The target is an Hpt domain-containing protein from Nostocales.

Target sequence: MNQGLSNFPDTQHSIDPAVLESLRVMLGNDEVIFAKVVQCYLEESPQLIQEISKSIHQQEAKNLAQTAHKLKSSSAAMGAMVIHNLCLKLENIGESGNLEGSVEQLYQLTQEFEKVETILQTKINNIQ

Starting nanobody, numbered sequentially along its chain: EVQLVESGGGLVQAGGSLRLSCVASGINFKIEFMAWYRQPPGNERDWVATIIFRYTTYADSVKGRFTVSRDNAKNTLYLQMNSLEPEDTATYYCWDPIKRIWGQGTLVTVSS

Backbone model:
């Protein structure tokens, strides 16, 4: 999917709807289970972002790479491809051992997660 | 031009509490991503805490004792420090990681 190359990401593409629908189908079209899986992502992702922040500030490159990898994987499964790509960059930064640029990526990651959180919360609010 | 000014430092006894403030000035300044650092006497600056949007993170040495918060209406970042220990003695700085601007610092001395 082409998200565009401007300085202002399209918020409609913060979640790839085809990927999210594939997740729903994989879960047997059970809306309650789907909502629980989405809610788990919404609850766990802030903890991973906080650990990424701690790793950056304490210069813990290995932990940065490992934590970014976890969030990268769960975000791909959710269709959150902007988050996935930001986590890929953070994973690479951690693997290099040189954390230059990591603070800028952390800012963008956290900003994008707020958009994704709003979108996903709205989608599951009607399921109950 | 953005300037960061810390205040609220002073002398406090071990076990005590202190609240530091960091006032940000400048047109269109918004406190979204800020950090507290401290420099113990004769040592390098150590990370203490970060606030980024609604999320906070803490160094292990201060977790549970220190709380970072902000008041965007006043363009002020706070550090509430409880259960202070002599090892918390340092000059405390606020830091804007994106603009790469340090405050002037405020001295905290914790006596035993």

All structures and changes in binding described here are computational predictions, and none has been confirmed by measurement.

## Step 1: position 52

The starting nanobody, our first baseline, has no reliable pose on the target, so its contacts are unknown. Does I52->Y, an aromatic ring in CDR2, improve matters?

The mutation is predicted to be harmful and is dropped. The pose stays uncertain, leaving no contacts to explain why.

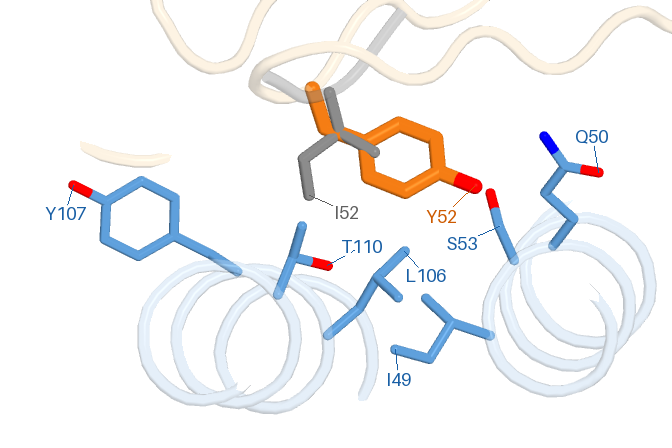
I52->Y near target I49, S53, L106 and T110, with the old side chain gray, the new one orange and target residues blue. In every panel, a dashed line is a polar contact in that particular model; the text counts only contacts that most of the models share.

## Step 2: position 32

Binder E32, in CDR1, likewise has no known partner. What happens when E32->K reverses its charge?

Predicted affinity falls, and glutamate stays. With neither version docking convincingly, the loss cannot be traced to any contact.

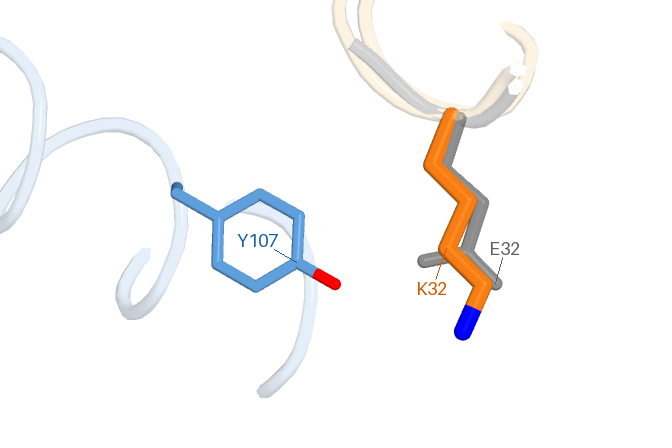
E32->K beside target Y107.

## Step 3: position 57

T57->S removes a methyl group from a CDR2 residue whose contacts are still unknown. Can so small a change matter?

It is predicted to be helpful and enters the baseline. A credible pose appears, with binder S57 resting against target Q50 and hydrogen bonding to target S53. The slimmer side chain may let its hydroxyl approach this helix more easily.

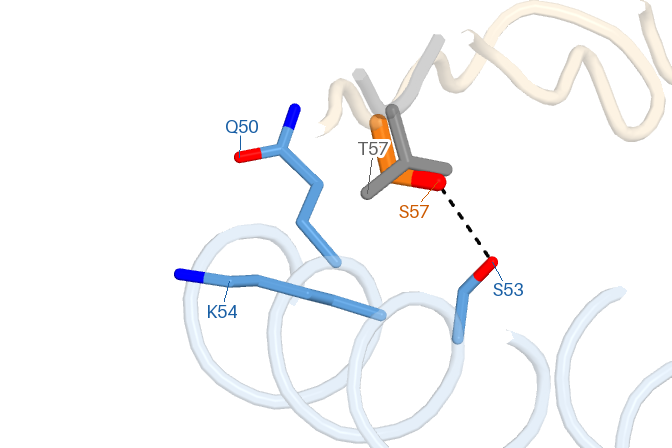
T57->S with target Q50, S53 and K54.

## Step 4: position 97

Binder P97, in CDR3, lies against target V103. How does P97->E, trading a rigid ring for a flexible acid, fare?

Predicted affinity rises sharply, and the mutation is kept. E97 still touches V103 and adds a hydrogen bond to target H57, probably because it supplies an acceptor that proline's side chain lacks. The interface also shifts: binder Y55 settles against target I49 and Q50 and moves its hydrogen bond from E117 to E114, while binder Y37 leaves target H57.

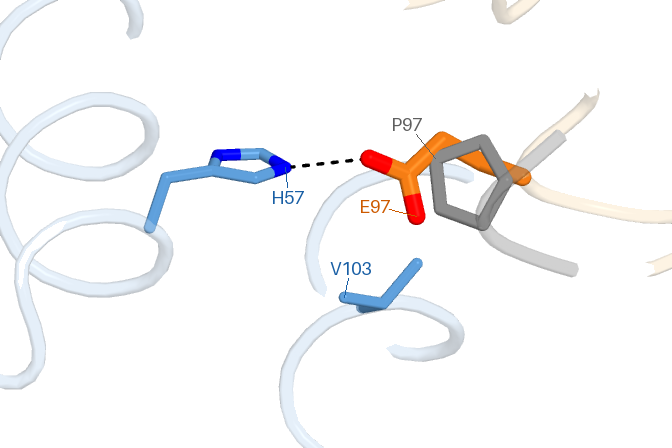
P97->E with target H57 and V103.

## Step 5: position 33

In CDR1, binder F33 makes nonpolar contact with target V103 and Y107. What does the polar replacement F33->Q do?

It is predicted to be helpful and is carried forward. Q33 stays against Y107 and hydrogen bonds to the backbone of V103. An amide likely suits this spot because it can both lie against a ring and satisfy a backbone group.

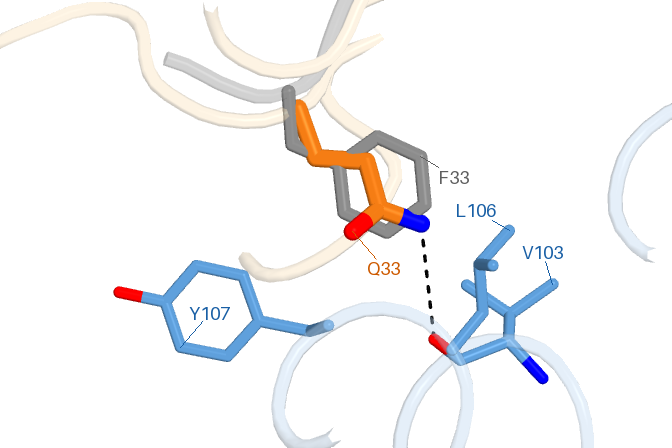
F33->Q with target V103, L106 and Y107.

## Step 6: position 97

Binder E97 touches target H57 and hydrogen bonds to it. How does the hydrophobic alternative E97->L compare?

It is predicted to be very harmful, so E97 remains. The binder no longer docks reliably. Leucine's side chain cannot hydrogen bond, which suggests that the polar link to H57 helps anchor the complex.

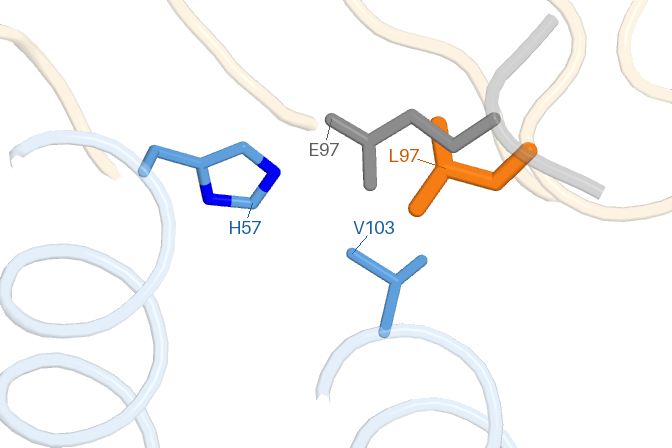
E97->L with target H57 and V103.

## Step 7: positions 52 and 53

In CDR2, binder I52 touches target L106 and T110, while binder F53 lies over T110, Q111 and E114. What follows when I52->S and F53->H make both more polar?

Predicted affinity rises, and both join the baseline. S52 hydrogen bonds to T110, binder H53 keeps the phenylalanine's partners, and binder Q33 now reaches L106. Polar side chains plausibly match this largely polar patch better, although the gain cannot be divided between them.

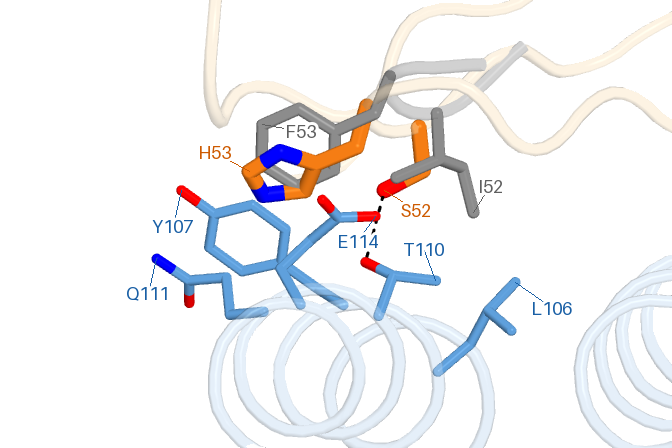
I52->S and F53->H with target L106, T110, Q111 and E114.

## Step 8: position 33

Binder Q33 now hydrogen bonds to the backbone of target V103 and Y107 and touches L106 and Y107. What would the broad ring of Q33->W bring?

A steep fall in predicted affinity rules it out. W33 covers L106, Y107 and T110 but makes neither backbone bond, and binder S52 loses hold of T110. Despite new hydrogen bonds elsewhere in CDR2, the ring seems to displace more useful contacts than it supplies.

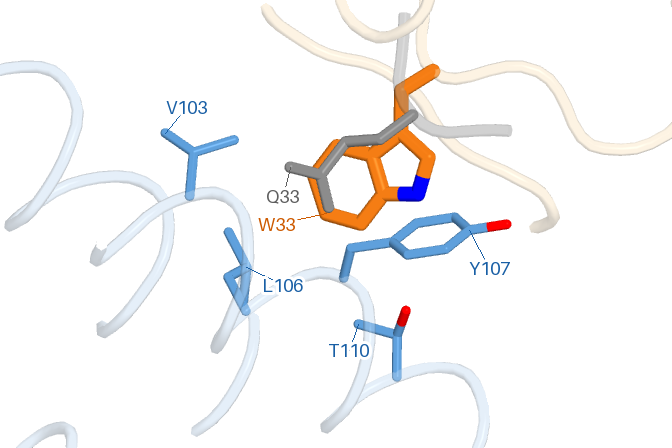
Q33->W with target V103, L106, Y107 and T110.

## Step 9: positions 31, 54, 57 and 100

Binder I31 has no steady partner, R54 forms salt bridges with target E114 and E117, S57 hydrogen bonds to target S53, and R100 in CDR3 pairs with target E104. What is the joint effect of I31->L, R54->T, S57->Q and R100->G?

The set is predicted to be very harmful and is discarded. No dependable pose remains. Removing two arginines that face glutamates is a plausible cause, but no single mutation can be blamed.

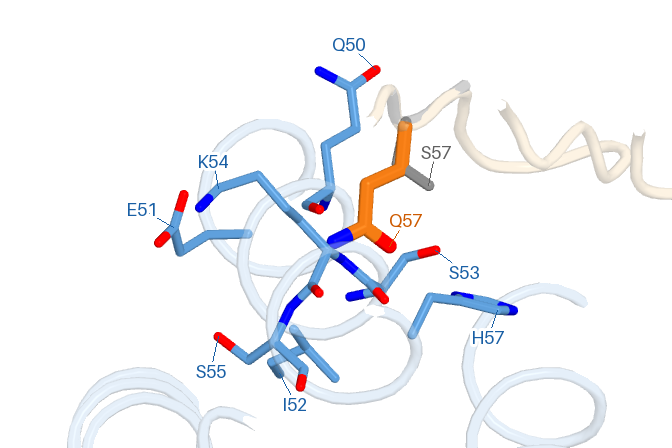
S57->Q in the variant overlaid on the earlier pose, near target Q50, S53, K54 and H57.

## Step 10: positions 32, 50, 57 and 100

Binder E32 grazes target Y107, T50 in CDR2 hydrogen bonds to target H57, and binder S57 and R100 engage target S53 and E104. How do E32->R, T50->R, S57->P and R100->E work together?

Predicted affinity falls heavily, and none is kept. The pose is again uncertain. Two hydrogen-bonding hydroxyls disappear and an acid is placed opposite target E104, any of which could contribute.

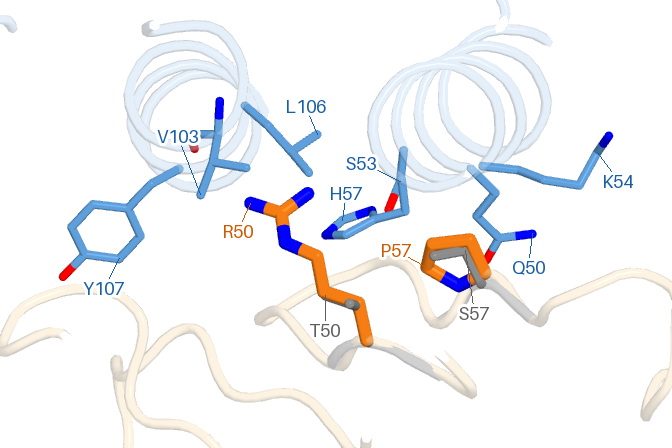
T50->R and S57->P in the variant overlaid on the earlier pose, near target Q50, S53, K54 and H57.

## Step 11: position 33

Binder Q33 bonds to the target backbone at V103 and Y107. How does Q33->R, a longer and charged hydrogen bond donor, perform?

It is predicted to be strongly harmful, and glutamine stays. R33 keeps the V103 bond and still touches Y107, but loses the second bond and the L106 contact. Binder S52, H53 and E97 also lose packing, suggesting that arginine is too long for a close fit.

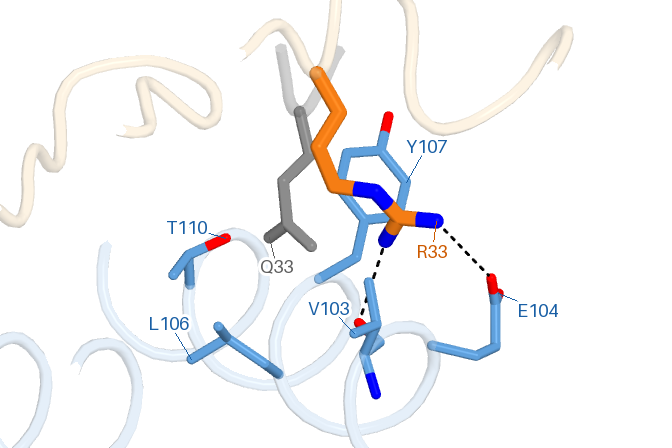
Q33->R with target V103, E104, L106 and Y107.

## Step 12: positions 31 and 33

Binder I31 makes no lasting contact, whereas Q33 engages target V103, L106 and Y107. What if I31->L accompanies Q33->G, which removes that side chain?

Predicted affinity falls, so the baseline stands. L31 and G33 each only brush Y107. The missing amide is the likelier cause, though this pair does not isolate it.

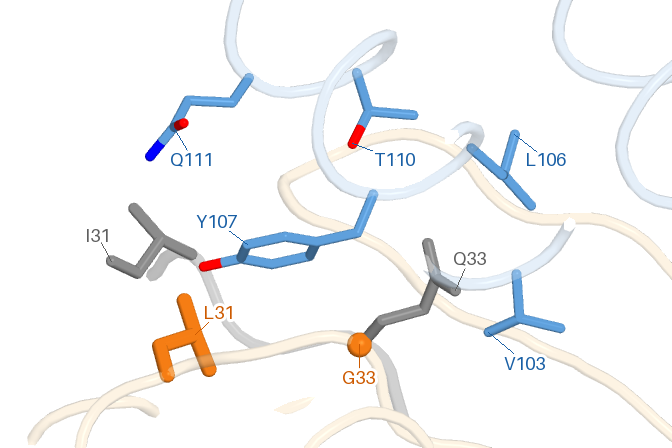
I31->L and Q33->G with target V103, L106, Y107 and T110.

## Step 13: position 52

Binder S52 sits against target T110 and hydrogen bonds to it. S52->Y carries a hydroxyl farther out, on a ring. How is it received?

The mutation is predicted to be severely harmful and is rejected. Reliable docking is lost. Tyrosine has now trailed both isoleucine and serine here, suggesting that space is limited.

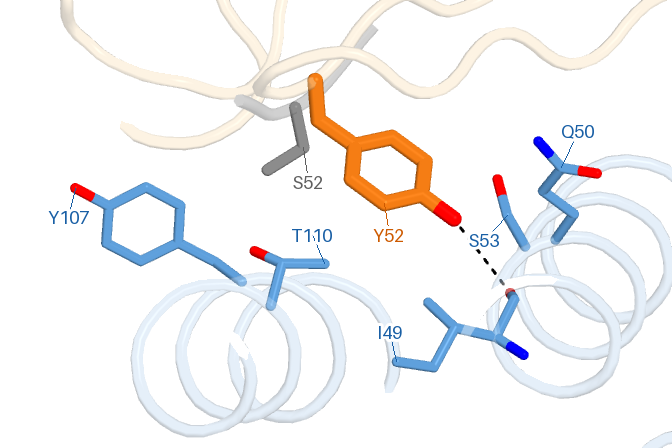
S52->Y with target I49, S53, Y107 and T110.

## Step 14: positions 54 and 97

Binder R54 pairs with target E114 and E117, and binder E97 contacts target H57 and V103. R54->K preserves one charge while E97->R reverses the other. What results?

Predicted affinity falls a long way, and both are dropped. The model finds no convincing pose. Losing the acceptor for target H57 would fit the leucine result, but the lysine may share responsibility.

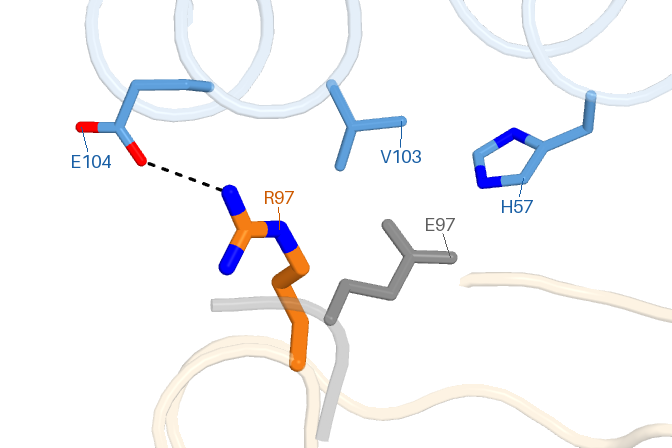
E97->R with target H57, V103 and E104.

## Step 15: positions 29, 31, 55 and 56

Binder F29 and I31, in CDR1, have no steady partners. In CDR2, Y55 lies against target P46, I49, T110 and F113, while T56 skims Q50. Where do F29->Y, I31->L, Y55->F and T56->H lead?

Together they are predicted to be helpful, and all four enter the baseline. F55 keeps the tyrosine's partners and adds target Q50, to which H56 makes a backbone hydrogen bond. Y29 and L31 still lack steady contacts. A ring without a hydroxyl may suit this mostly hydrophobic patch, but the credit belongs to the group.

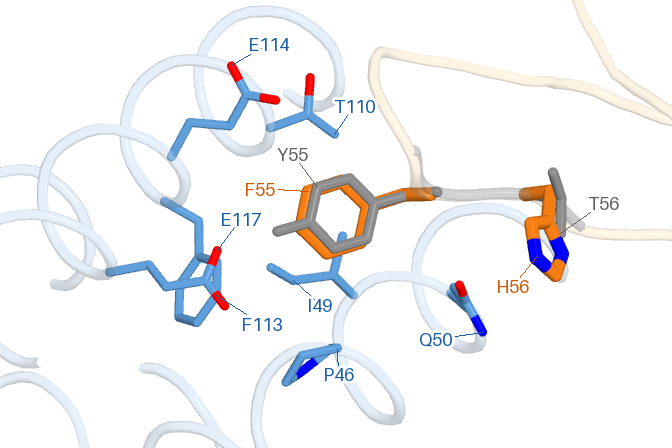
Y55->F and T56->H with target P46, I49, Q50, T110 and F113.

## Step 16: positions 97 and 98

Binder E97 engages target H57 and V103, and its CDR3 neighbour I98 touches target Y107. What happens with I98->L and a return to proline, E97->P?

The pair is predicted to be very harmful and is not kept. L98 touches target E104 as well as Y107, but P97 retains only V103. Binder H56 and D60 also lose backbone bonds to target Q50 and Q58. Although contacts form elsewhere, losing the link to target H57 probably matters most, in line with step 4.

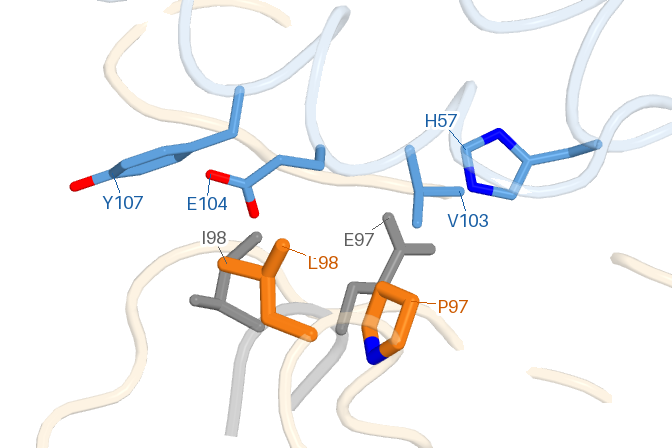
E97->P and I98->L with target H57, V103, E104 and Y107.

## Step 17: position 54

In this baseline, binder R54 forms a salt bridge with target E117. What does the short, neutral replacement R54->S change?

Predicted affinity falls, so arginine remains. S54 only grazes target E114, and binder S52 and Q33 lose their bonds to T110 and Y107. The salt bridge may therefore steady contacts beyond its own.

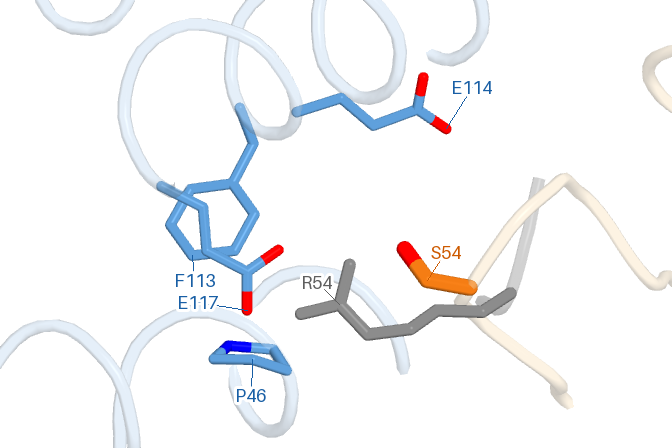
R54->S with target P46, F113, E114 and E117.

## Step 18: position 53

Binder H53 rests on target T110, Q111 and E114. Does the positive charge of H53->R make a difference?

It is predicted to be harmless but brings no clear gain, so histidine stays. R53 forms a salt bridge with E114 and keeps touching T110, while giving up Q111. The gain and loss may roughly cancel.

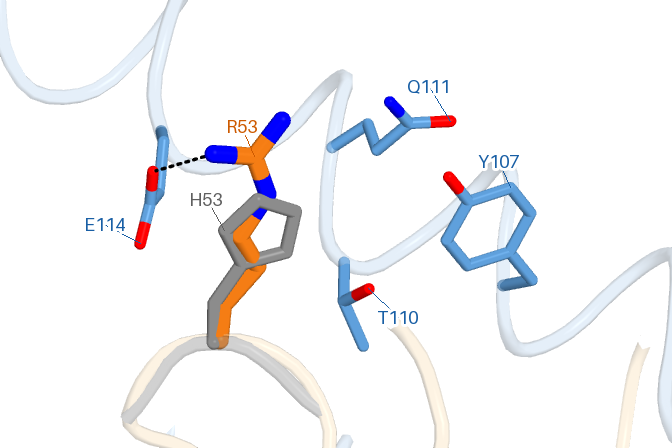
H53->R with target Y107, T110, Q111 and E114.

## Step 19: position 57

Binder S57 hydrogen bonds to target S53 and touches target K54. How does the larger side chain of S57->Y fit?

Predicted affinity falls sharply, and serine is retained. Y57 lies against target I49, Q50 and S53 without the hydrogen bond. Binder F55 and H56 lose Q50, and D60 loses its backbone bond to Q58, as though the ring props this side of the interface open.

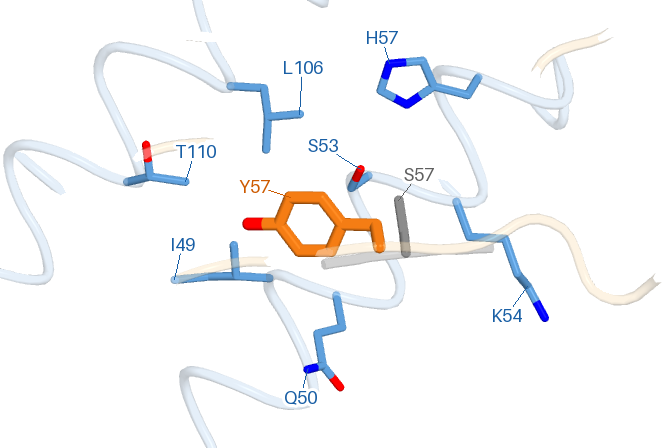
S57->Y with target I49, Q50, S53 and K54.

## What the predictions favor

The best design is the baseline from step 15, with a confidently modelled interface and far better predicted binding than the start. It carries F29->Y, I31->L, F33->Q, I52->S, F53->H, Y55->F, T56->H, T57->S and P97->E.

Final sequence: EVQLVESGGGLVQAGGSLRLSCVASGINYKLEQMAWYRQPPGNERDWVATISHRFHSYADSVKGRFTVSRDNAKNTLYLQMNSLEPEDTATYYCWDEIKRIWGQGTLVTVSS

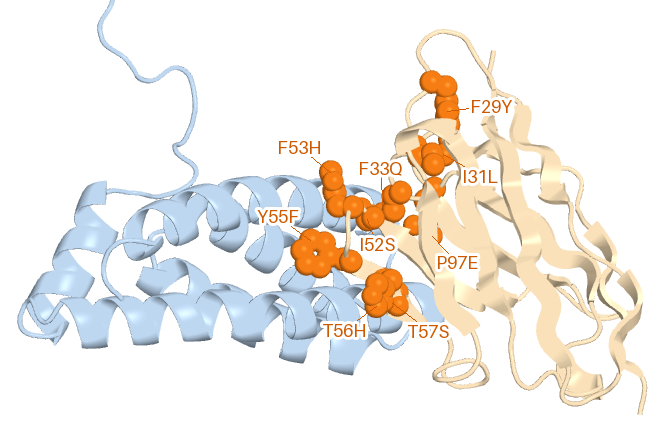
The final complex, with the target pale blue, the binder pale orange and side chains that differ from the start shown as orange spheres.

The modelled site spans two target helices, roughly P46 to Q58 and V103 to E117. The predictions most clearly favor polar side chains of the right length: glutamate at binder position 97 to bond with target H57, glutamine at 33 to reach the backbone of V103 and Y107, and serine at 57 to meet target S53. Serine at 52, facing T110, also appears to fit, though it arrived with a second mutation.

At the acidic end of the site, they favor arginine at binder 54 for target E117, while 53 accepts histidine or arginine. Phenylalanine at 55 covers the hydrophobic patch of target P46, I49 and F113. Binder E32 and I98 flank target Y107, T50 bonds to target H57, and framework W47 and D60 engage target K54 and Q58, although these contacts' individual worth is not established.

The predictions argue against bulky rings at binder positions 33, 52 and 57, arginine at 33, losing the acid at 97 and removing the charge at 54. Extra contact surface rarely seems to repay the loss of a well-placed hydrogen bond.